The starting design was an 89-residue minibinder that set its third and fourth helices against a protein-disulfide reductase from Protostomia. All structures and outcomes here were computed rather than measured, so every effect on binding is a prediction.

Target sequence: MASVFAGAKLYKNGGGEVDASVLEGKTVGIYFSAHWCPPCRNFTPLLKDFHAELVDADAEFEIVFVSFDRNEEDLKKYLEEAHGEWYYLGLGDALIQSLSAKYEVSGIPALIIVKPNGDLVTKNGRADVQAKPPAQALKAWTA

Starting design: MSKEEVREELKKLMREVGKYLDEGNEEKALETAVELLKFGRDNGYKSPEEMFRYAGFDEEEMEEFYNEHALKIMLFWDANEEYLKKKLQ

Predicted starting complex, target first:
Amino acid sequence: MASVFAGAKLYKNGGGEVDASVLEGKTVGIYFSAHWCPPCRNFTPLLKDFHAELVDADAEFEIVFVSFDRNEEDLKKYLEEAHGEWYYLGLGDALIQSLSAKYEVSGIPALIIVKPNGDLVTKNGRADVQAKPPAQALKAWTA
Amino acid sequence: MSKEEVREELKKLMREVGKYLDEGNEEKALETAVELLKFGRDNGYKSPEEMFRYAGFDEEEMEEFYNEHALKIMLFWDANEEYLKKKLQ
């Protein structure tokens, strides 16, 4: 289980509320982003294609989107316009602040990669997604 | 002011808020944030989010600003929301 999300209320983009157990056994990309952020809007489609390729290959990988959007309208618009079929935290969730503090997120977009047990792999997941084919990136993250 | 001139002034003010926050000068950061918010409002921006979304940074400026300053400024606005609302009335 990705222990950083233990007990968390997650939502599936395009669906409803799900239990954090959907992350069990998986490498997780914790994706810090916002609709008001132009470089985020540029990166999210790349991450969507990256994620879709790994899902199609039945890889043990998931994305949890952590939004710095300030209202539900912007969050929903961003999810609809650009995000893949992955998970996200609801606005107002205490994990938004605690995770950003834990990983010292100072700028967005940021992609933090963690092991199934919650251990940090890298804070530079964005660069890996931009530089490597998806299977190669995942192999590096799980090595 | 032309649309381009408005965007350049927005970018200037946004960078100044970031600069003062980097220097730990909260008083000047607040003063500049008020100026920025009034300027954006007076030039048709409906929210701080809209200003950040449509400021028009080029690719190089975009990486610098959003990686180093934008989140800090947005969180600063959230932390000072009551003060800023009072000053904008």
């Amino acid at each position: 289980m990705a222990s950083v999300f233990a007990g968390a209320k997650l939502y599936k983009n395009g669906g409803g509320e799900v239990d954090a157990s959907v992350l069990e056994g998986k490498t997780v990309g914790i994706y810090f982003s916002a609709h008001w952020c132009p470089p985020c809007r540029n990166f999210t489609p790349l991450l969507k294609d990256f994620h879709a390729e790994l899902v199609d290959a039945d890889a043990e990988f998931e994305i949890v989107f952590v939004s710095f959007d300030r209202n539900e309208e912007d969050l929903k618009k961003y999810l609809e316009e650009a995000h893949g079929e992955w998970y996200y935290l609801g606005l107002g969730d205490a994990l938004i602040q605690s995770l950003s503090a834990k990983y010292e997120v100072s700028g967005i977009p940021a992609l933090i990669i963690v092991k199934p047990n919650g251990d940090l792999v890298t804070k530079n997941g964005r660069a890996d997604v931009q530089a490597k084919p998806p299977a190669q990136a995942l192999k590096a993250w799980t090595a | 002011m032309s649309k381009e001139e408005v965007r350049e002034e927005l970018k200037k003010l946004m960078r100044e808020v970031g600069k003062y926050l980097d220097e730990g000068n909260e008083e000047k950061a607040l003063e500049t944030a008020v100026e920025l918010l009034k300027f954006g409002r007076d030039n048709g921006y409906k929210s701080p989010e809209e200003m950040f979304r449509y400021a028009g940074f080029d690719e190089e400026e975009m990486e610098e600003f959003y990686n180093e300053h934008a989140l800090k400024i947005m969180l600063f606005w959230d932390a000072n929301e009551e003060y800023l609302k009072k000053k904008l009335q």

The binder's Glu49, Phe52, Arg53, Tyr66, Ala70, Leu71 and Met74 gathered around the target's loop residue Trp36. The binder's Glu49 and Asp78 formed salt bridges with target Arg70, Arg53 with target Asp74, and Glu63 with target Arg126. Each candidate carried one or two swaps in the binder and was compared with its parent, the best design up to that point.

## Candidate 1: Tyr66Ile

Tyr66Ile, in helix 4, ranked far worse than the starting design. Tyrosine had packed against the target's Trp36, Cys37, Pro38 and Pro39, while its backbone hydrogen-bonded to that of Ile108. With isoleucine, the binder could not be placed reliably, suggesting that a short, branched side chain cannot cover this patch as a flat ring does.

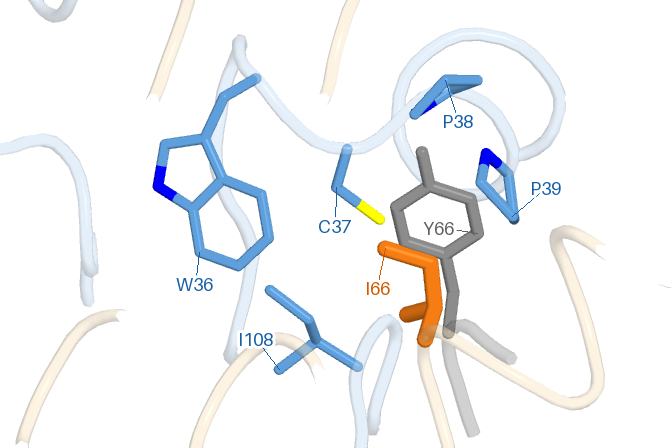
Tyr66Ile beside target Trp36, Cys37, Pro38, Pro39 and Ile108, with the old side chain gray, the new one orange and target residues blue. In every panel, a dashed line is a polar contact in that particular model; the text goes by what most predictions agree on, which may be fewer bonds.

## Candidate 2: Arg53Glu

Arg53Glu, in helix 3, was predicted to be strongly deleterious. Besides pairing with target Asp74, arginine had hydrogen-bonded to His35, packed on His35 and Trp36, and formed a backbone hydrogen bond with Trp36. The candidate had no dependable pose. Reversing the charge probably cost the Asp74 pairing, even though it would relieve repulsion from the target's Arg41.

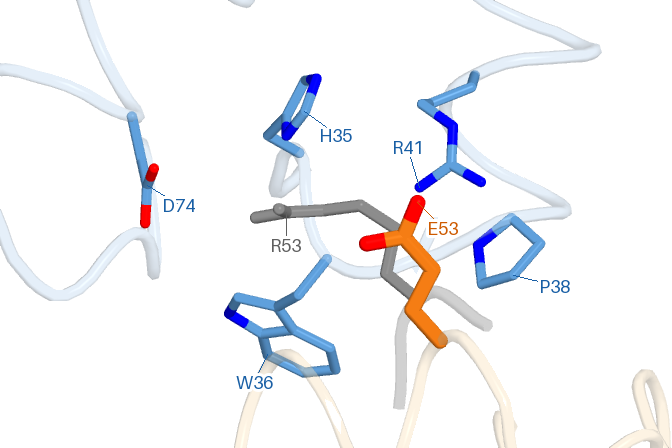
Arg53Glu with target His35, Trp36, Pro38, Arg41 and Asp74.

## Candidate 3: Asp78Thr

Asp78Thr, in helix 4, scored above the parent and was carried forward. The salt bridge to target Arg70 became a hydrogen bond. A neutral polar partner may suffice here because the binder's Glu49 already offered that arginine a negative charge.

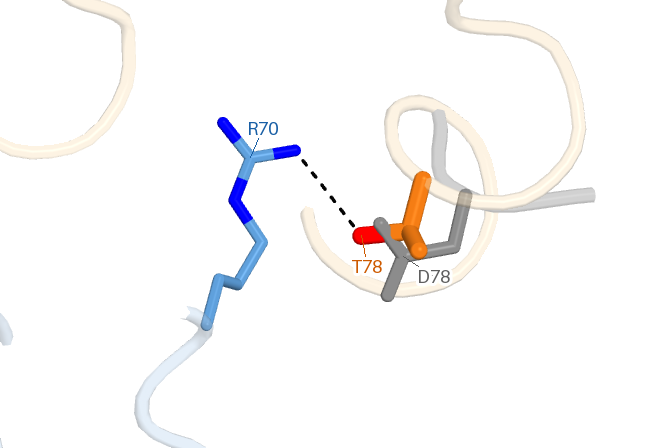
Asp78Thr with target Arg70.

## Candidate 4: Arg53Pro

With Arg53Pro, the design ranked far worse. In this parent, arginine hydrogen-bonded to target His35 and lay against His35 and Arg41, whereas the variant's placement was uncertain. Proline cannot donate that bond, and it may also have distorted helix 3.

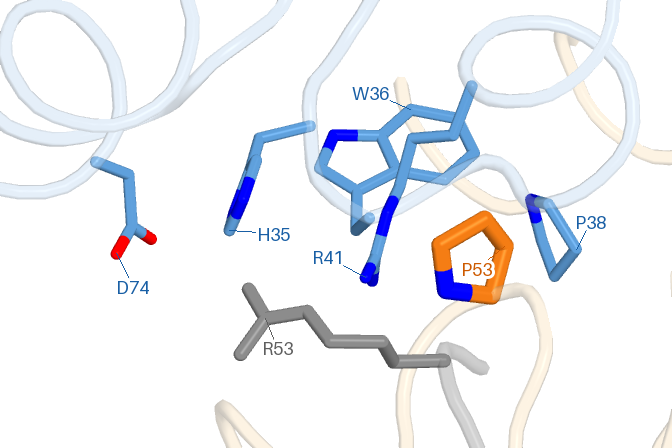
Arg53Pro, with the variant laid onto the earlier design's pose, near target His35, Trp36, Pro38, Arg41 and Asp74.

## Candidate 5: Leu71Gln

The helix 4 swap Leu71Gln scored far below the parent. Leucine had rested on the target's Trp36 and Phe68, and no trustworthy arrangement emerged with glutamine. A polar amide was probably a poor match for this hydrophobic surface.

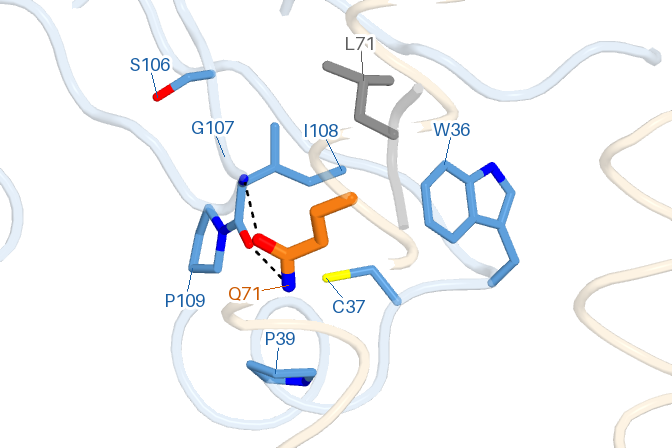
Leu71Gln amid target Trp36, Cys37, Pro39 and Ser106 through Pro109.

## Candidate 6: Tyr66Phe

Tyr66Phe was predicted to be beneficial, and this candidate became the parent. Phenylalanine kept the packing on target Trp36 through Pro39 and the backbone bond to Ile108. Nearby, the binder's Leu71 gained contact with target Val105 and Ser106, while its Ala70 lost contact with Trp36. The hydroxyl appeared dispensable, and removing it may have let the ring settle more comfortably on a largely nonpolar patch.

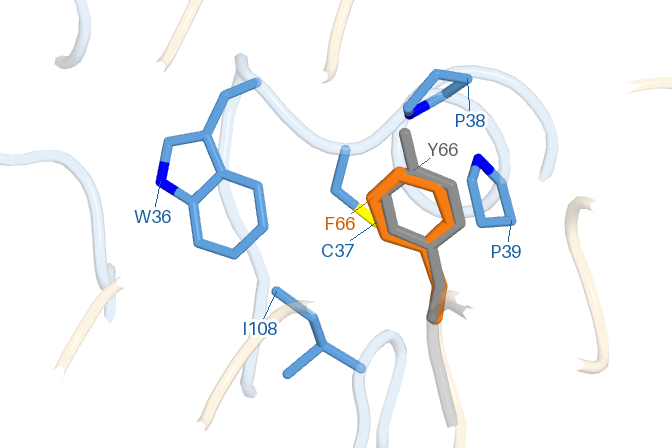
Tyr66Phe against target Trp36, Cys37, Pro38, Pro39 and Ile108.

## Candidate 7: Glu64Arg

Glu64Arg, in helix 4, ranked worse than the parent. Neither side chain touched the target consistently, although the binder's Leu71 lost its contact with target Ser106. The contacts offer no clear explanation.

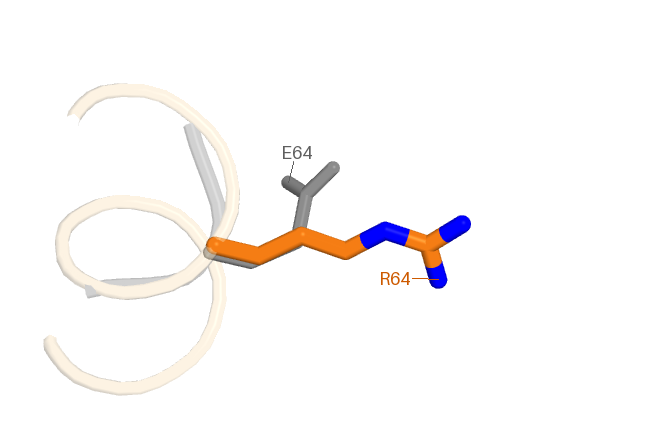
Glu64Arg, with no target residue close enough to be drawn.

## Candidate 8: Arg53Tyr

Arg53Tyr scored far below the parent. Tyrosine packed on target Pro38 and Arg41, giving up arginine's contacts with His35, Trp36 and Asp74. The binder's Leu71 also left target Val105 and Ser106, and Thr78 lost its bond to target Arg70, which gained a salt bridge with the binder's Glu81. Ring packing apparently could not replace arginine's polar interactions.

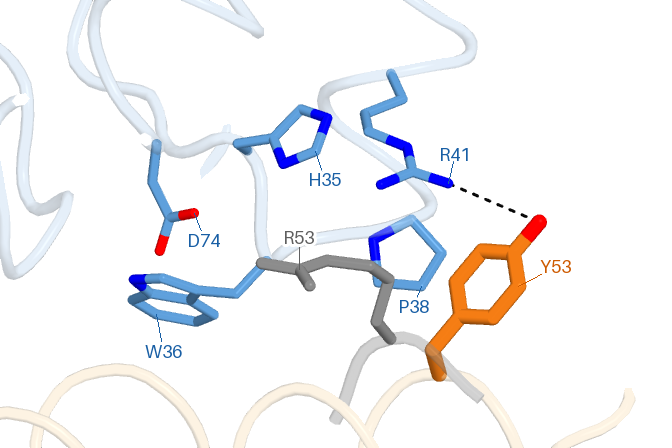
Arg53Tyr with target His35, Trp36, Pro38, Arg41 and Asp74.

## Candidate 9: Met62Ala and Trp77Phe

Together, Met62Ala and Trp77Phe in helix 4 ranked better, and both were retained. Methionine had touched target Pro38 and Pro39, while alanine reached only Pro39. Either ring at position 77 merely grazed target Arg70, and the binder's Leu71 lost contact with target Trp36 and Val105. These losses do not explain the gain, and neither swap can be credited alone.

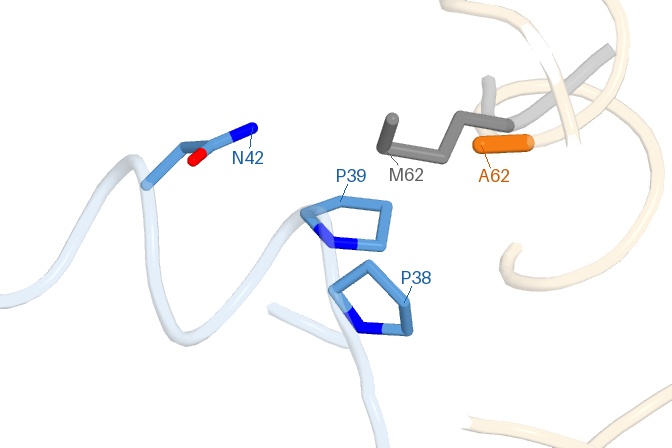
Met62Ala near target Pro38, Pro39 and Asn42.

## Candidate 10: Phe66Leu

The predicted effect of Phe66Leu was strongly deleterious. Leucine made no lasting contact with the target, forfeiting the packing on Trp36 through Pro39 and the backbone bond to Ile108. The binder's Leu71 regained target Trp36, but Met74 lost target Arg70. As with isoleucine, hydrophobicity without a ring seemed insufficient.

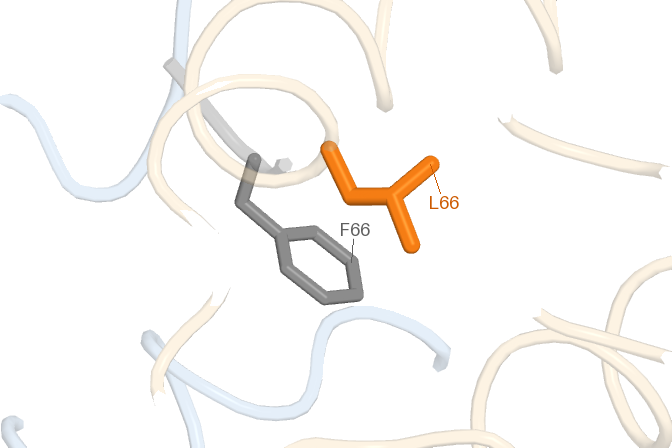
Phe66Leu, with the old binder laid onto the new pose and no target residue close enough to be drawn.

## Candidate 11: Ala62Ile and Phe66Leu

Combining Ala62Ile with Phe66Leu gave a candidate that ranked far worse. Isoleucine touched target Pro39 as alanine had, Leu66 again lacked stable contacts, and the binder's Leu71 picked up target Gly107. Phe66Leu had caused a large drop by itself, so the missing ring was the likely cause, and extra bulk at position 62 did not rescue it.

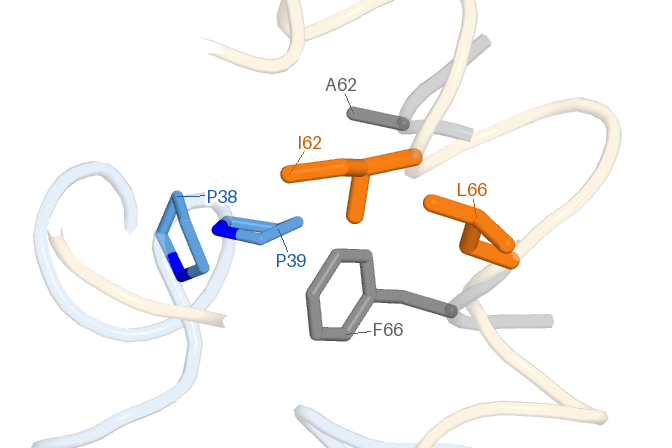
Phe66Leu and Ala62Ile near target Pro38 and Pro39, with the old binder laid onto the new pose.

## Candidate 12: Phe52Ile and Ala70Asn

Phe52Ile in helix 3, paired with Ala70Asn in helix 4, scored far below the parent. Both original residues packed on target Trp36 in the parent, and the variant's binding mode was unresolved. Losing a ring or crowding the tryptophan with a polar group could each be responsible, but the swaps were not tried separately.

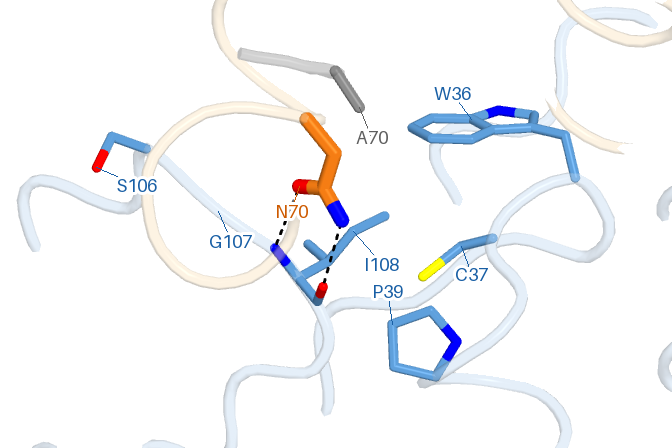
Ala70Asn among target Trp36, Cys37, Pro39, Ser106, Gly107 and Ile108.

## Candidate 13: Ala62Met and Glu63Phe

Ala62Met with Glu63Phe, both in helix 4, was predicted to be deleterious. Methionine recovered the contact with target Pro38, but phenylalanine found no regular partner in place of glutamate's salt bridge to target Arg126. The binder's Arg53 also lost its bridge to target Asp74. The lost charge pairs may have outweighed the added packing, though neither swap was isolated.

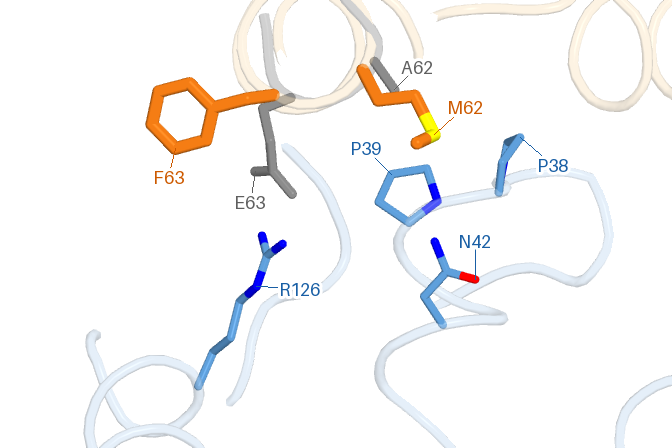
Ala62Met and Glu63Phe with target Pro38, Pro39, Asn42 and Arg126.

## Candidate 14: Leu71Ala

Leu71Ala ranked worse than the parent. Alanine kept the contact with target Phe68 and added Ser106 and Gly107. The backbones of both Ala71 and the binder's Lys72 hydrogen-bonded to that of Ser106, and the binder's Leu75 reached Phe68. These additions do not account for the decline. Considering glutamine as well, this position probably benefits from leucine's nonpolar bulk.

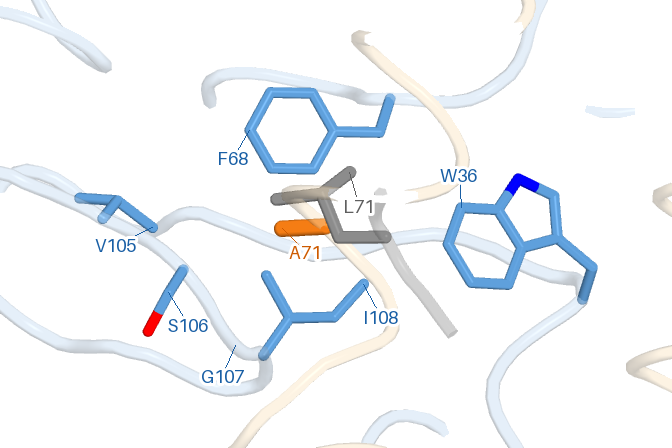
Leu71Ala with target Trp36, Phe68 and Val105 through Ile108.

## Candidate 15: Arg53Glu and Phe66Tyr

The pair Arg53Glu and Phe66Tyr scored below the parent. Glutamate formed a salt bridge with target Arg41 but lost arginine's contacts with His35, Trp36 and Asp74, while tyrosine kept the same contacts as phenylalanine. Each residue had been the less favored choice in an earlier comparison, so both may have contributed.

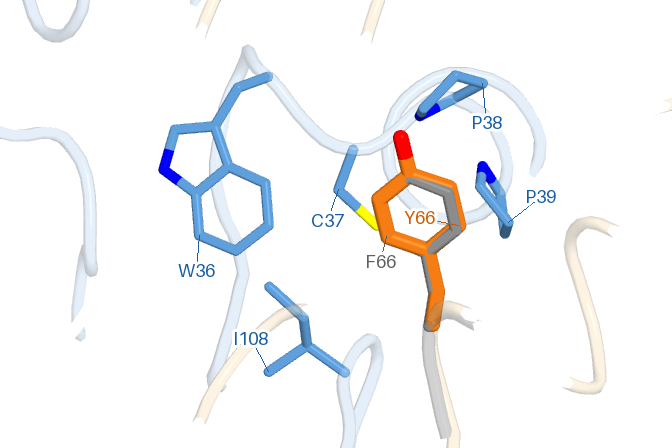
Phe66Tyr against target Trp36, Cys37, Pro38, Pro39 and Ile108.

## Candidate 16: Glu49His

Glu49His, in helix 3, was predicted to be strongly deleterious. Histidine packed on target Trp36 and Arg70 but lacked glutamate's salt bridge to Arg70. The binder's Met74 and Thr78 also lost that arginine, and Arg53 lost its bridge to target Asp74. Glu49 thus seemed to organize this polar cluster, despite its own proximity to the negative Asp74.

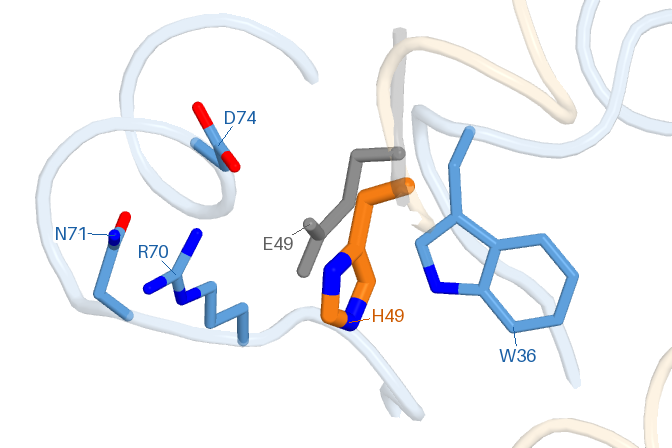
Glu49His with target Trp36, Arg70, Asn71 and Asp74.

## The final design

The best design was candidate 9, carrying Met62Ala, Tyr66Phe, Trp77Phe and Asp78Thr. It ranked far better than the starting design, and its interface was predicted with confidence.

Final design: MSKEEVREELKKLMREVGKYLDEGNEEKALETAVELLKFGRDNGYKSPEEMFRYAGFDEEEAEEFFNEHALKIMLFFTANEEYLKKKLQ

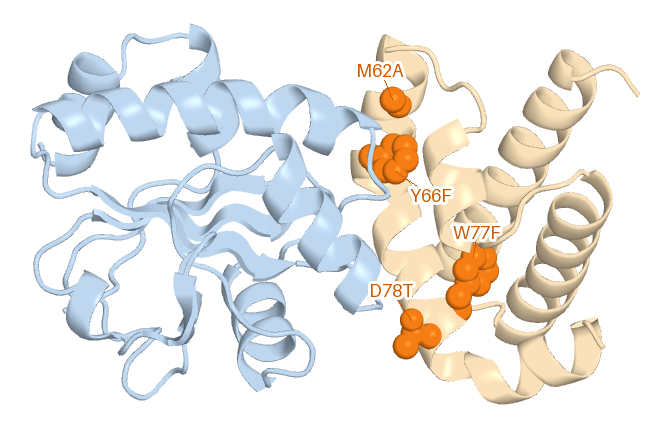
The final complex, with the target pale blue, the binder pale orange and side chains that differ from the start as orange spheres.

The predictions favored a binder that enclosed target Trp36 and laid an aromatic ring across Trp36 through Pro39. That ring belonged at binder position 66, preferably as phenylalanine, with its backbone bonded to target Ile108. The binder's Phe52, Ala70 and Met74 completed the nonpolar enclosure, though none was tested alone. Leucine was preferred at position 71, against target Phe68, and alanine sufficed at 62.

Around this core, the predictions favored glutamate at binder position 49 and a neutral threonine at 78 for target Arg70, and arginine at 53 for target His35 and Asp74. On weaker evidence, they also favored glutamate at 63 for target Arg126. The changes to avoid were aliphatic side chains at 66, a polar or much smaller one at 71, arginine at 64, and replacement of Glu49 or Arg53.